# An antibody Fv and its variants against a Stigmatella glyoxalase-family protein

The starting design is an antibody Fv that sits across loops and strands of the glyoxalase/bleomycin resistance protein/dioxygenase from Stigmatella. All structures and outcomes here are computed predictions, not measurements, and real binding may differ.

Target: MNHLALVACDVPGMERFYRDYFGFQPGHGPGFLIGDRGFLLSIEPVEVPPEIPAWLHHGFHLASRSELLALHERMRERGVAMVEPVKEQGATVVFFCRDPGGYLVEVRARASP

Starting design: VH: QVQLQESGPGLVKPSETLSLTCTVSGFPVSGQDLHWVRQAPGKGLEWLGVIFWRGSTDYNTPFTSRLTISVDTSKNQFSLKLSSVTAADTAVYYCARFKNTYIDHWGQGTLVTVSS VL: EIVLTQSPDFQSVTPKEKVTITCRASQSLGNFLHWYQQKPDQSPKLLIKHKSHLASGIPSRFSGSGSGTDFTLTINSLEAEDAATYYCQQSYNTPWTFGQGTKLEIK

This is the structural model for those sequences.
């Protein structure tokens, strides 16, 4: 998989979210972001927020438990909508948050320090 | 046609457990975020909690020790149990479906009275 | 916990008038502010989602606006059937909270 397209009413807010928390860089023009290994994230403007199934989500794997906990705290301090708290699930640690467009975002890492 | 309908005893004695079931039609309970909200007579709306599509739960702070929300996928139902009730728990109880970031469907509501 | 404070608590209104109801949040909500209408002896019904987007089947006389912590529900030409209690609700963070409600009655 090499790209994801989302729609949002607040394209700049979505761009800031993914740049600030997940290391995306600006792409070619408004609404385009480039992540690791050239992964393309595009955010197209819409006038009405989309209807999204409750289970539909995309996710990020972080290198370590400590990086996940640090991101979680930074998101909380900056007022990111937190959906599910940090939980240990077998060999992994995970939490869920919501981006400014209302998309569910899963963040996970290995549970070992 | 999406419908949610609450059912259960209308009268519960103090210190006992209030138990309600929401019967759902028009969509499967699996894969949904499912909510309970209540309204004391003449008062406003109070969110009680949610069971997420993954099966995890989140409860409003006053209820964390007393509230259990669970799902029965085989009956297409989800339920609420509130232990150690008092007169303050007298309310109309609504089940509700989450869509995106808002509630799009509410049950009809059922009044539960806590009285000796 | 995010507190939502509505104003006014109660208003007696005349048909055809413009009515404005406010909701103030204790912190910024982004787009996660919604409005519900509850007629006497009925369940709440979604009116406006995400500050300003009308729910399906809601008349265009209803509108919503706002940003940050300040949000407004407007009824541009009140109809008799609009007599109800109106609630704002935030889904920014749990616990989800509602405003205390604004009751509109027809004079």

Binder residues are labelled heavy or light and numbered sequentially along each chain, rather than by an antibody scheme.

In CDR-H2, heavy F52 rests against target V83 and E84, heavy W53 lies among target A54, W55, H57, F96 and L104, and heavy R54 and S56 make polar contacts with target E84. Heavy K99 and light K49 form salt bridges with target E51, while heavy T101 and light F32 meet target R98. CDR-L2 covers target V48 and P49, and CDR-L3 hydrogen-bonds to the target backbone at G79 and M82.

Each trial edits the incumbent, the best design so far, and is compared with it.

## Trial 1: heavy D to L at position 33, light N to L at position 93

The predicted effect is strongly negative. In the incumbent, heavy D33 touches target A54 and light N93 hydrogen-bonds to the target M82 backbone. Leucine side chains cannot hydrogen-bond, but the variant has no reliable pose to show what matters.

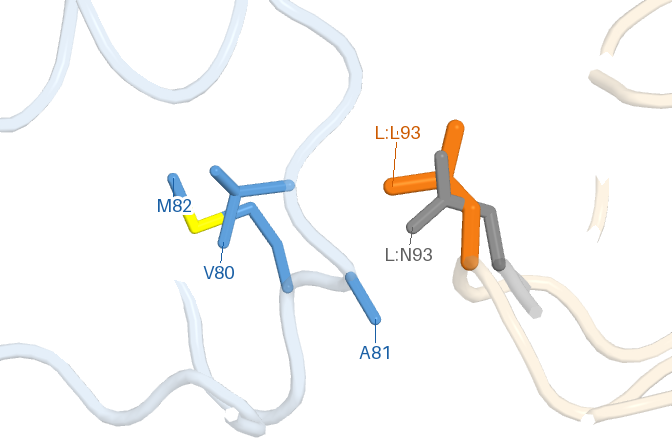
Light N to L at position 93, with the old side chain gray, the new one orange and target V80, A81 and M82 blue. Here and below, any dashes link polar atoms that lie close in one sampled model; the description keeps to bonds found in a majority of the models.

## Trial 2: heavy D to M at position 33, heavy W to V at position 53

These edits are expected to reduce affinity. The variant's placement is uncertain. Valine probably cannot cover the broad, largely nonpolar patch beneath heavy W53, though the methionine may also contribute.

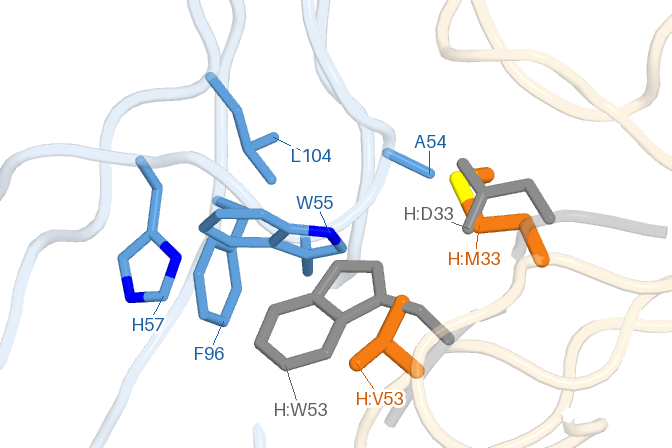
Heavy W to V at position 53 and D to M at position 33, near target A54, W55 and F96.

## Trial 3: heavy D to Y at position 33, heavy S to D at position 56

A large reduction in affinity is expected, and no dependable pose emerges. Heavy S56 hydrogen-bonds to target E84, which aspartate could repel, while tyrosine might crowd target A54.

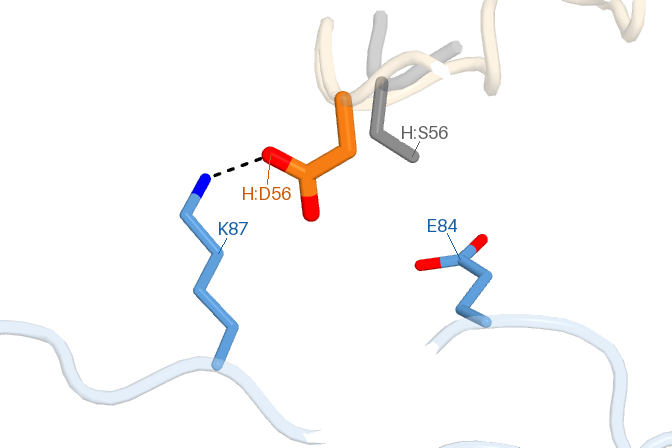
Heavy S to D at position 56, near target E84 and K87.

## Trial 4: light S to R at position 91, light N to Q at position 93

The predicted effect is neutral, so the incumbent stays. Light 91 exchanges a backbone hydrogen bond to target R98 for a positive charge beside it. Light Q93 loses the bond to target M82, and heavy W53 leaves target L104. The contacts do not explain why this is tolerated.

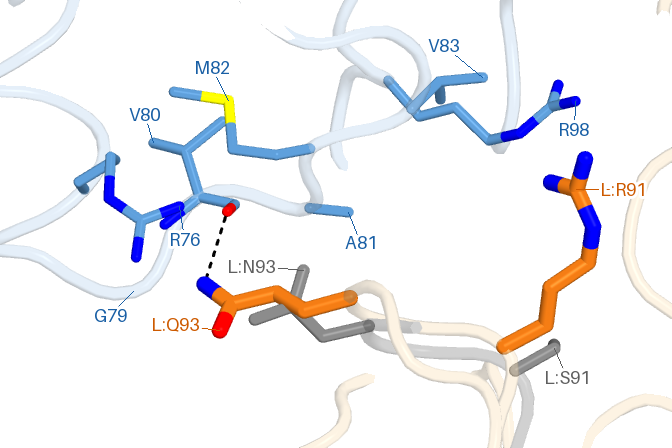
Light S to R at position 91 and N to Q at position 93, near target M82 and R98.

## Trial 5: heavy F to V at position 52, light F to E at position 32

This pair is expected to reduce affinity sharply. It removes the rings lying against target V83 and E84 and against target R98 and G102. Lost packing is a plausible cause, although the new contacts cannot be assigned.

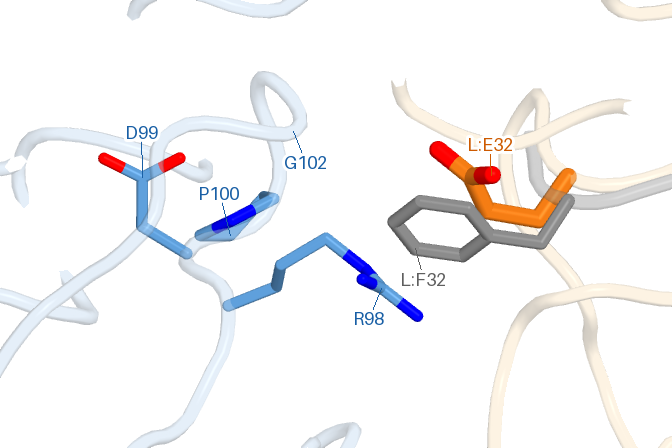
Light F to E at position 32, near target R98 and G102.

## Trial 6: heavy T to Y at position 101, light S to W at position 91

Here the predicted effect is strongly negative. Both original residues are small and contact target R98. Large rings may not fit there, but no trustworthy pose confirms this.

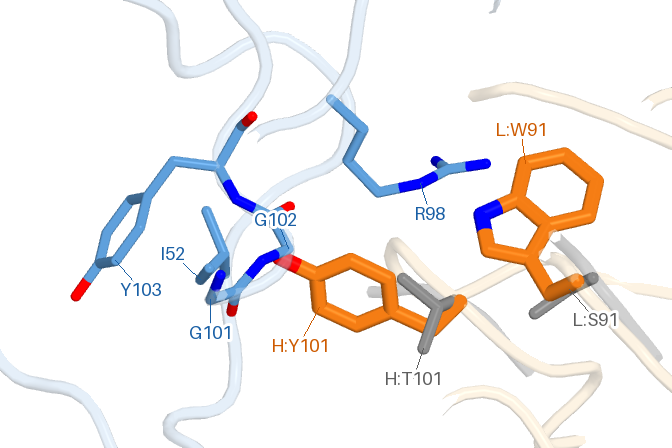
Heavy T to Y at position 101 and light S to W at position 91, overlaid on the incumbent's pose near target I52 and R98.

## Trial 7: light N to M at position 31, light Y to H at position 92

The predicted effect is positive, and both edits enter the incumbent. Light N31 in CDR-L1 has no steady partner, whereas methionine reaches target P49 and G101, a surface that plausibly suits its flexible, nonpolar chain. Light H92 keeps the bond to the target G79 backbone and, along with light F32, gains contact with target A81. Heavy N100 adds a backbone hydrogen bond to target R98. Neither edit can be credited alone.

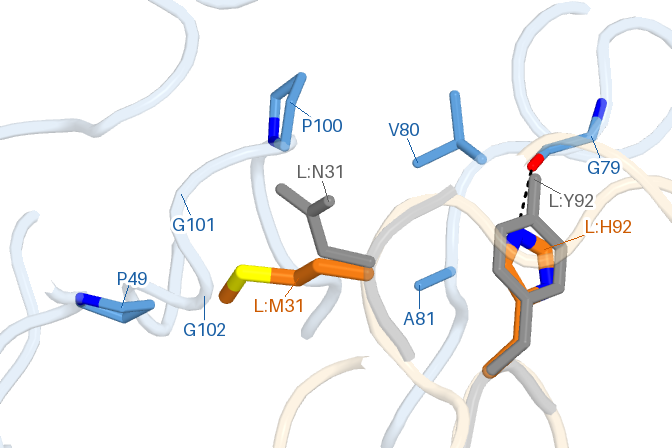
Light N to M at position 31 and Y to H at position 92, near target P49, G79, A81 and G101.

## Trial 8: heavy G to V at position 31, heavy N to I at position 100

Affinity is expected to fall greatly, and the variant cannot be placed reliably. Heavy G31 only grazes target A54 and W55, while heavy N100 sits against target I52 and R98. Branched side chains might crowd either site or distort the loops.

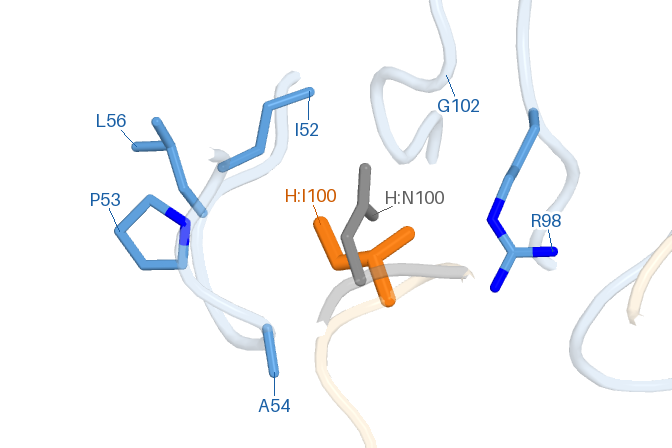
Heavy N to I at position 100, near target I52 and R98.

## Trial 9: heavy R to Y at position 54, heavy Y to E at position 102, light H to W at position 92

Together these have a strongly negative predicted effect. With the pose uncertain, several causes are possible: tyrosine cannot form heavy R54's salt bridge with target E84, glutamate may repel target E51, and tryptophan may crowd target G79 and A81.

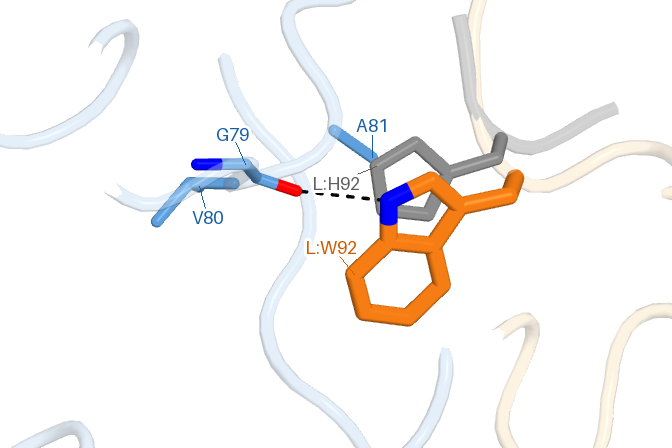
Light H to W at position 92, near target G79, V80 and A81.

## Trial 10: light H to W at position 50, H to F at position 53, H to S at position 92

Little change in affinity is expected, and the incumbent stands. The new CDR-L2 rings cover target V48 and P49 as the histidines do, suggesting that this patch accepts various aromatics. Light S92 gives up contacts with target G79 and A81 but pairs with target M82, backbone to backbone.

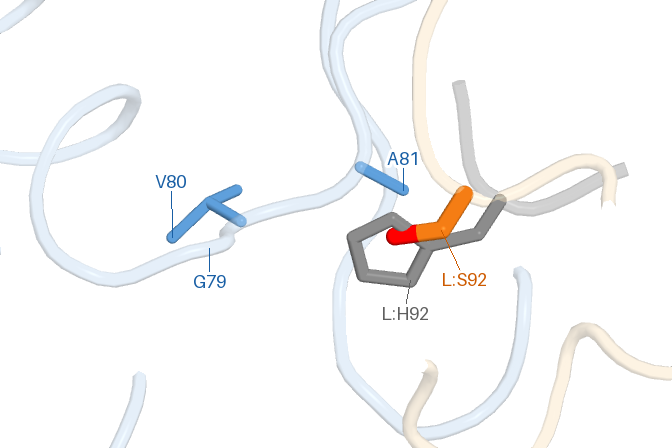
Light H to S at position 92, near target G79, V80 and A81.

## Trial 11: heavy F to Q at position 98, heavy N to S at position 100

These CDR-H3 edits are expected to enhance affinity, and both carry forward. Heavy F98 has no steady contact, and glutamine merely brushes target R98. Serine loosens heavy 100's contacts with target I52 and R98, and heavy K99 loses its salt bridge with target E51. The contacts leave the gain unexplained.

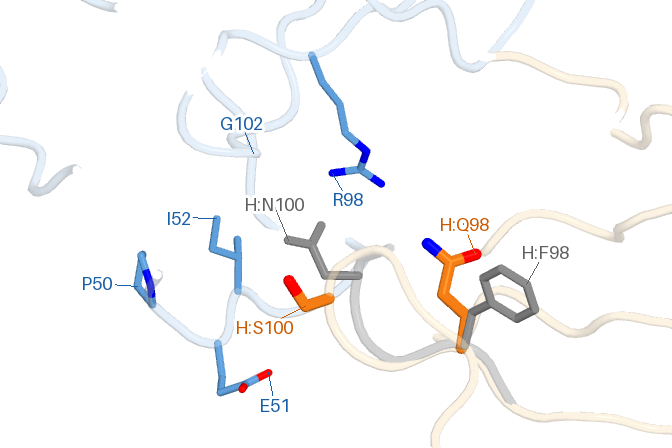
Heavy F to Q at position 98 and N to S at position 100, near target E51, I52 and R98.

## Trial 12: heavy G to L at position 31, heavy D to Y at position 58, light H to N at position 92

With a positive predicted effect, this variant becomes the incumbent. Heavy L31 settles against target W55 and heavy Y58 against target P85, nonpolar surfaces their predecessors hardly reach. Light N92 releases target G79 but retains target A81 and M82, and light T94 gains hydrogen bonds to the target backbone at M82 and V83. These gains may jointly outweigh the bonds lost from heavy R54 to target Q89 and from light N93 to target M82.

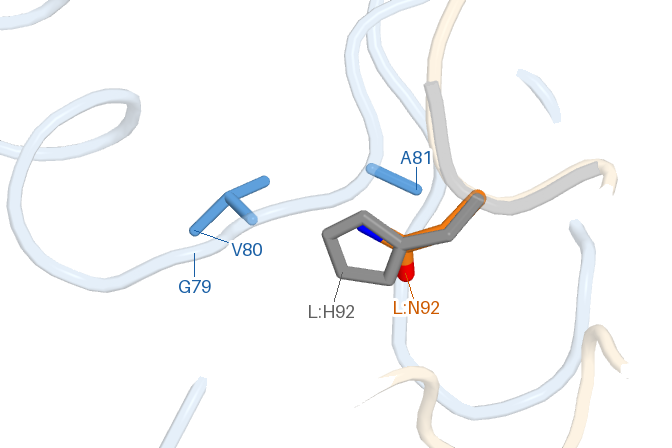
Light H to N at position 92, near target G79, V80 and A81.

## Trial 13: heavy R to L at position 54, heavy S to E at position 56

The pair is expected to reduce affinity greatly. Heavy L54 still touches target F96, but both positions lose their polar contacts with target E84. A new salt bridge from heavy E56 to target K87 apparently cannot compensate.

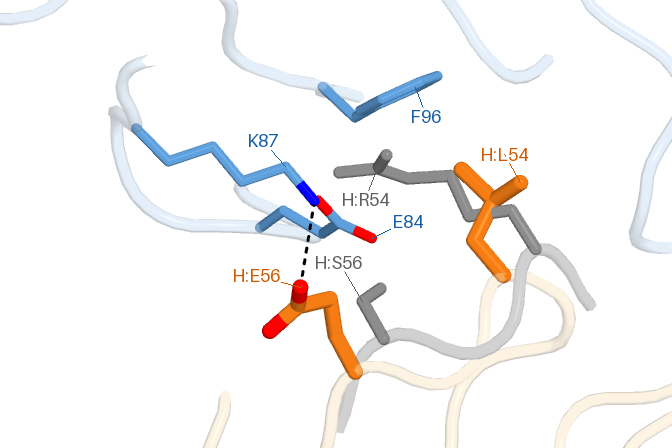
Heavy R to L at position 54 and S to E at position 56, near target E84, K87 and F96.

## Trial 14: light N to L at position 92, light T to Y at position 94

The predicted effect is negative. The new side chains rest on target A81 and V83, but both positions lose their hydrogen bonds to the target backbone, and heavy Y58 leaves target P85. Polar contacts regained elsewhere, including heavy K99's salt bridge, seem insufficient.

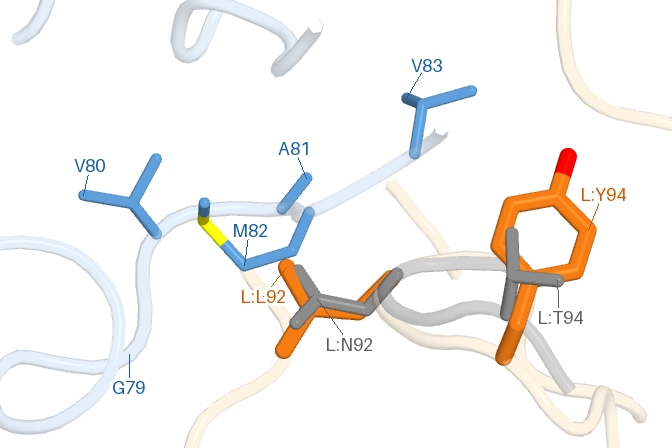
Light N to L at position 92 and T to Y at position 94, near target A81, M82 and V83.

## Trial 15: heavy F to N at position 52, light N to T at position 92

Much lower affinity is expected. Heavy 52 trades aromatic packing on target V83 and E84 for a hydrogen bond to the latter. Light T92 still meets target A81, but it and light T94 no longer pair with the target M82 backbone. Either loss could matter.

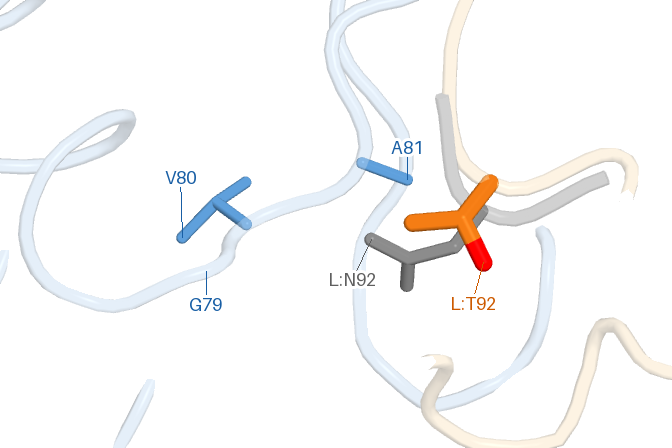
Light N to T at position 92, near target G79, V80 and A81.

## Trial 16: light M to V at position 31, N to L at position 92, N to F at position 93

This combination has a strongly negative predicted effect. Light L92 preserves its predecessor's contacts, and light F93 lies more closely against target A81 and M82. However, the shorter light V31 misses target P49 and G101, and light T94 loses its bond to target M82, which may cost more than the ring adds.

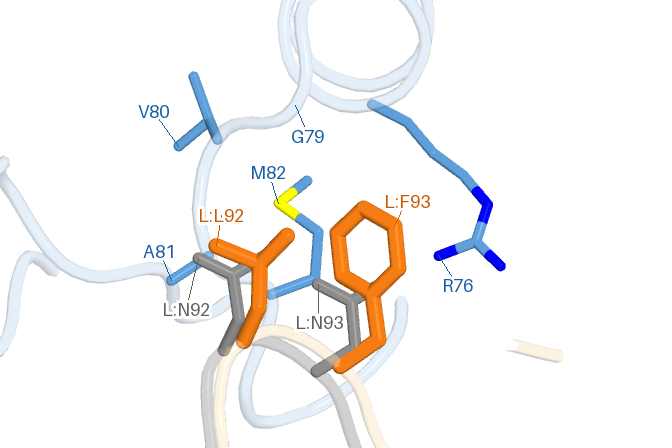
Light N to L at position 92 and N to F at position 93, near target A81 and M82.

## Trial 17: light F to D at position 32, light N to S at position 92

These edits are expected to reduce affinity sharply. Light F32 spans target A81, R98 and G102, whereas aspartate scarcely reaches the arginine despite its opposite charge. Light S92 only skims target A81 and M82. Serine's tolerance in trial 10 points toward the lost ring, though the edits are not separated.

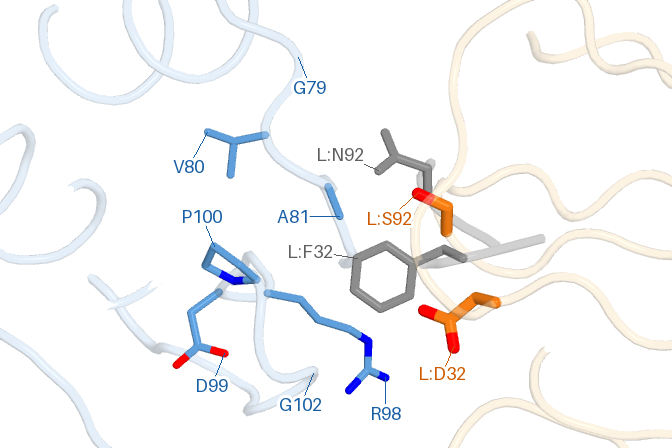
Light F to D at position 32 and N to S at position 92, near target A81, R98 and G102.

## The final design and what the target wants

The best design is the variant from trial 12, with predicted affinity far above the start's. It carries heavy L31, Y58, Q98 and S100 with light M31 and N92.

Final design: VH: QVQLQESGPGLVKPSETLSLTCTVSGFPVSLQDLHWVRQAPGKGLEWLGVIFWRGSTYYNTPFTSRLTISVDTSKNQFSLKLSSVTAADTAVYYCARQKSTYIDHWGQGTLVTVSS VL: EIVLTQSPDFQSVTPKEKVTITCRASQSLGMFLHWYQQKPDQSPKLLIKHKSHLASGIPSRFSGSGSGTDFTLTINSLEAEDAATYYCQQSNNTPWTFGQGTKLEIK

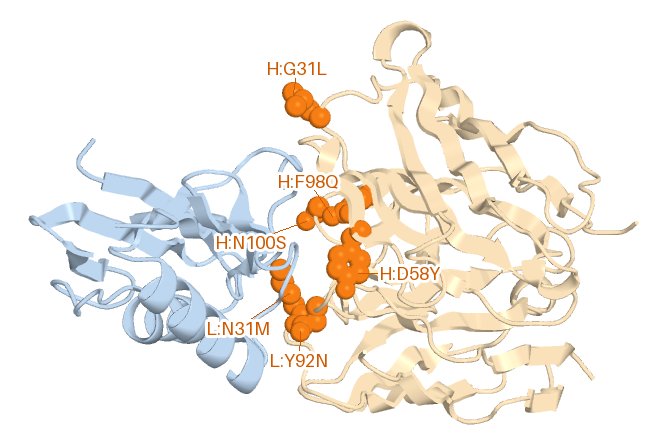
The final complex, with the target pale blue, the binder pale orange and side chains that differ from the start as orange spheres.

Because edits always come in groups, preferences at single positions are inferences. The predictions favor aromatic rings at heavy 52, heavy 53 and light 32, over target V83, W55 and R98 respectively. Around them, they favor side chains long enough to reach nonpolar surface: leucine at heavy 31, tyrosine at heavy 58 and methionine at light 31. They also favor arginine at heavy 54 and serine at heavy 56 as partners for target E84, and a CDR-L3 whose positions 92 and 94 pair with the target M82 backbone.

Near target R98, the predictions favor small polar residues at heavy 100 and 101, with glutamine at heavy 98. They argue against adding rings at heavy 101 and light 91 together, placing an acid at heavy 56 or light 32, or shrinking the central aromatics. Every variant replacing heavy D33 with a larger, less polar residue also fares worse. Throughout, a nearby opposite charge appears to be a poor substitute for established packing and hydrogen bonds.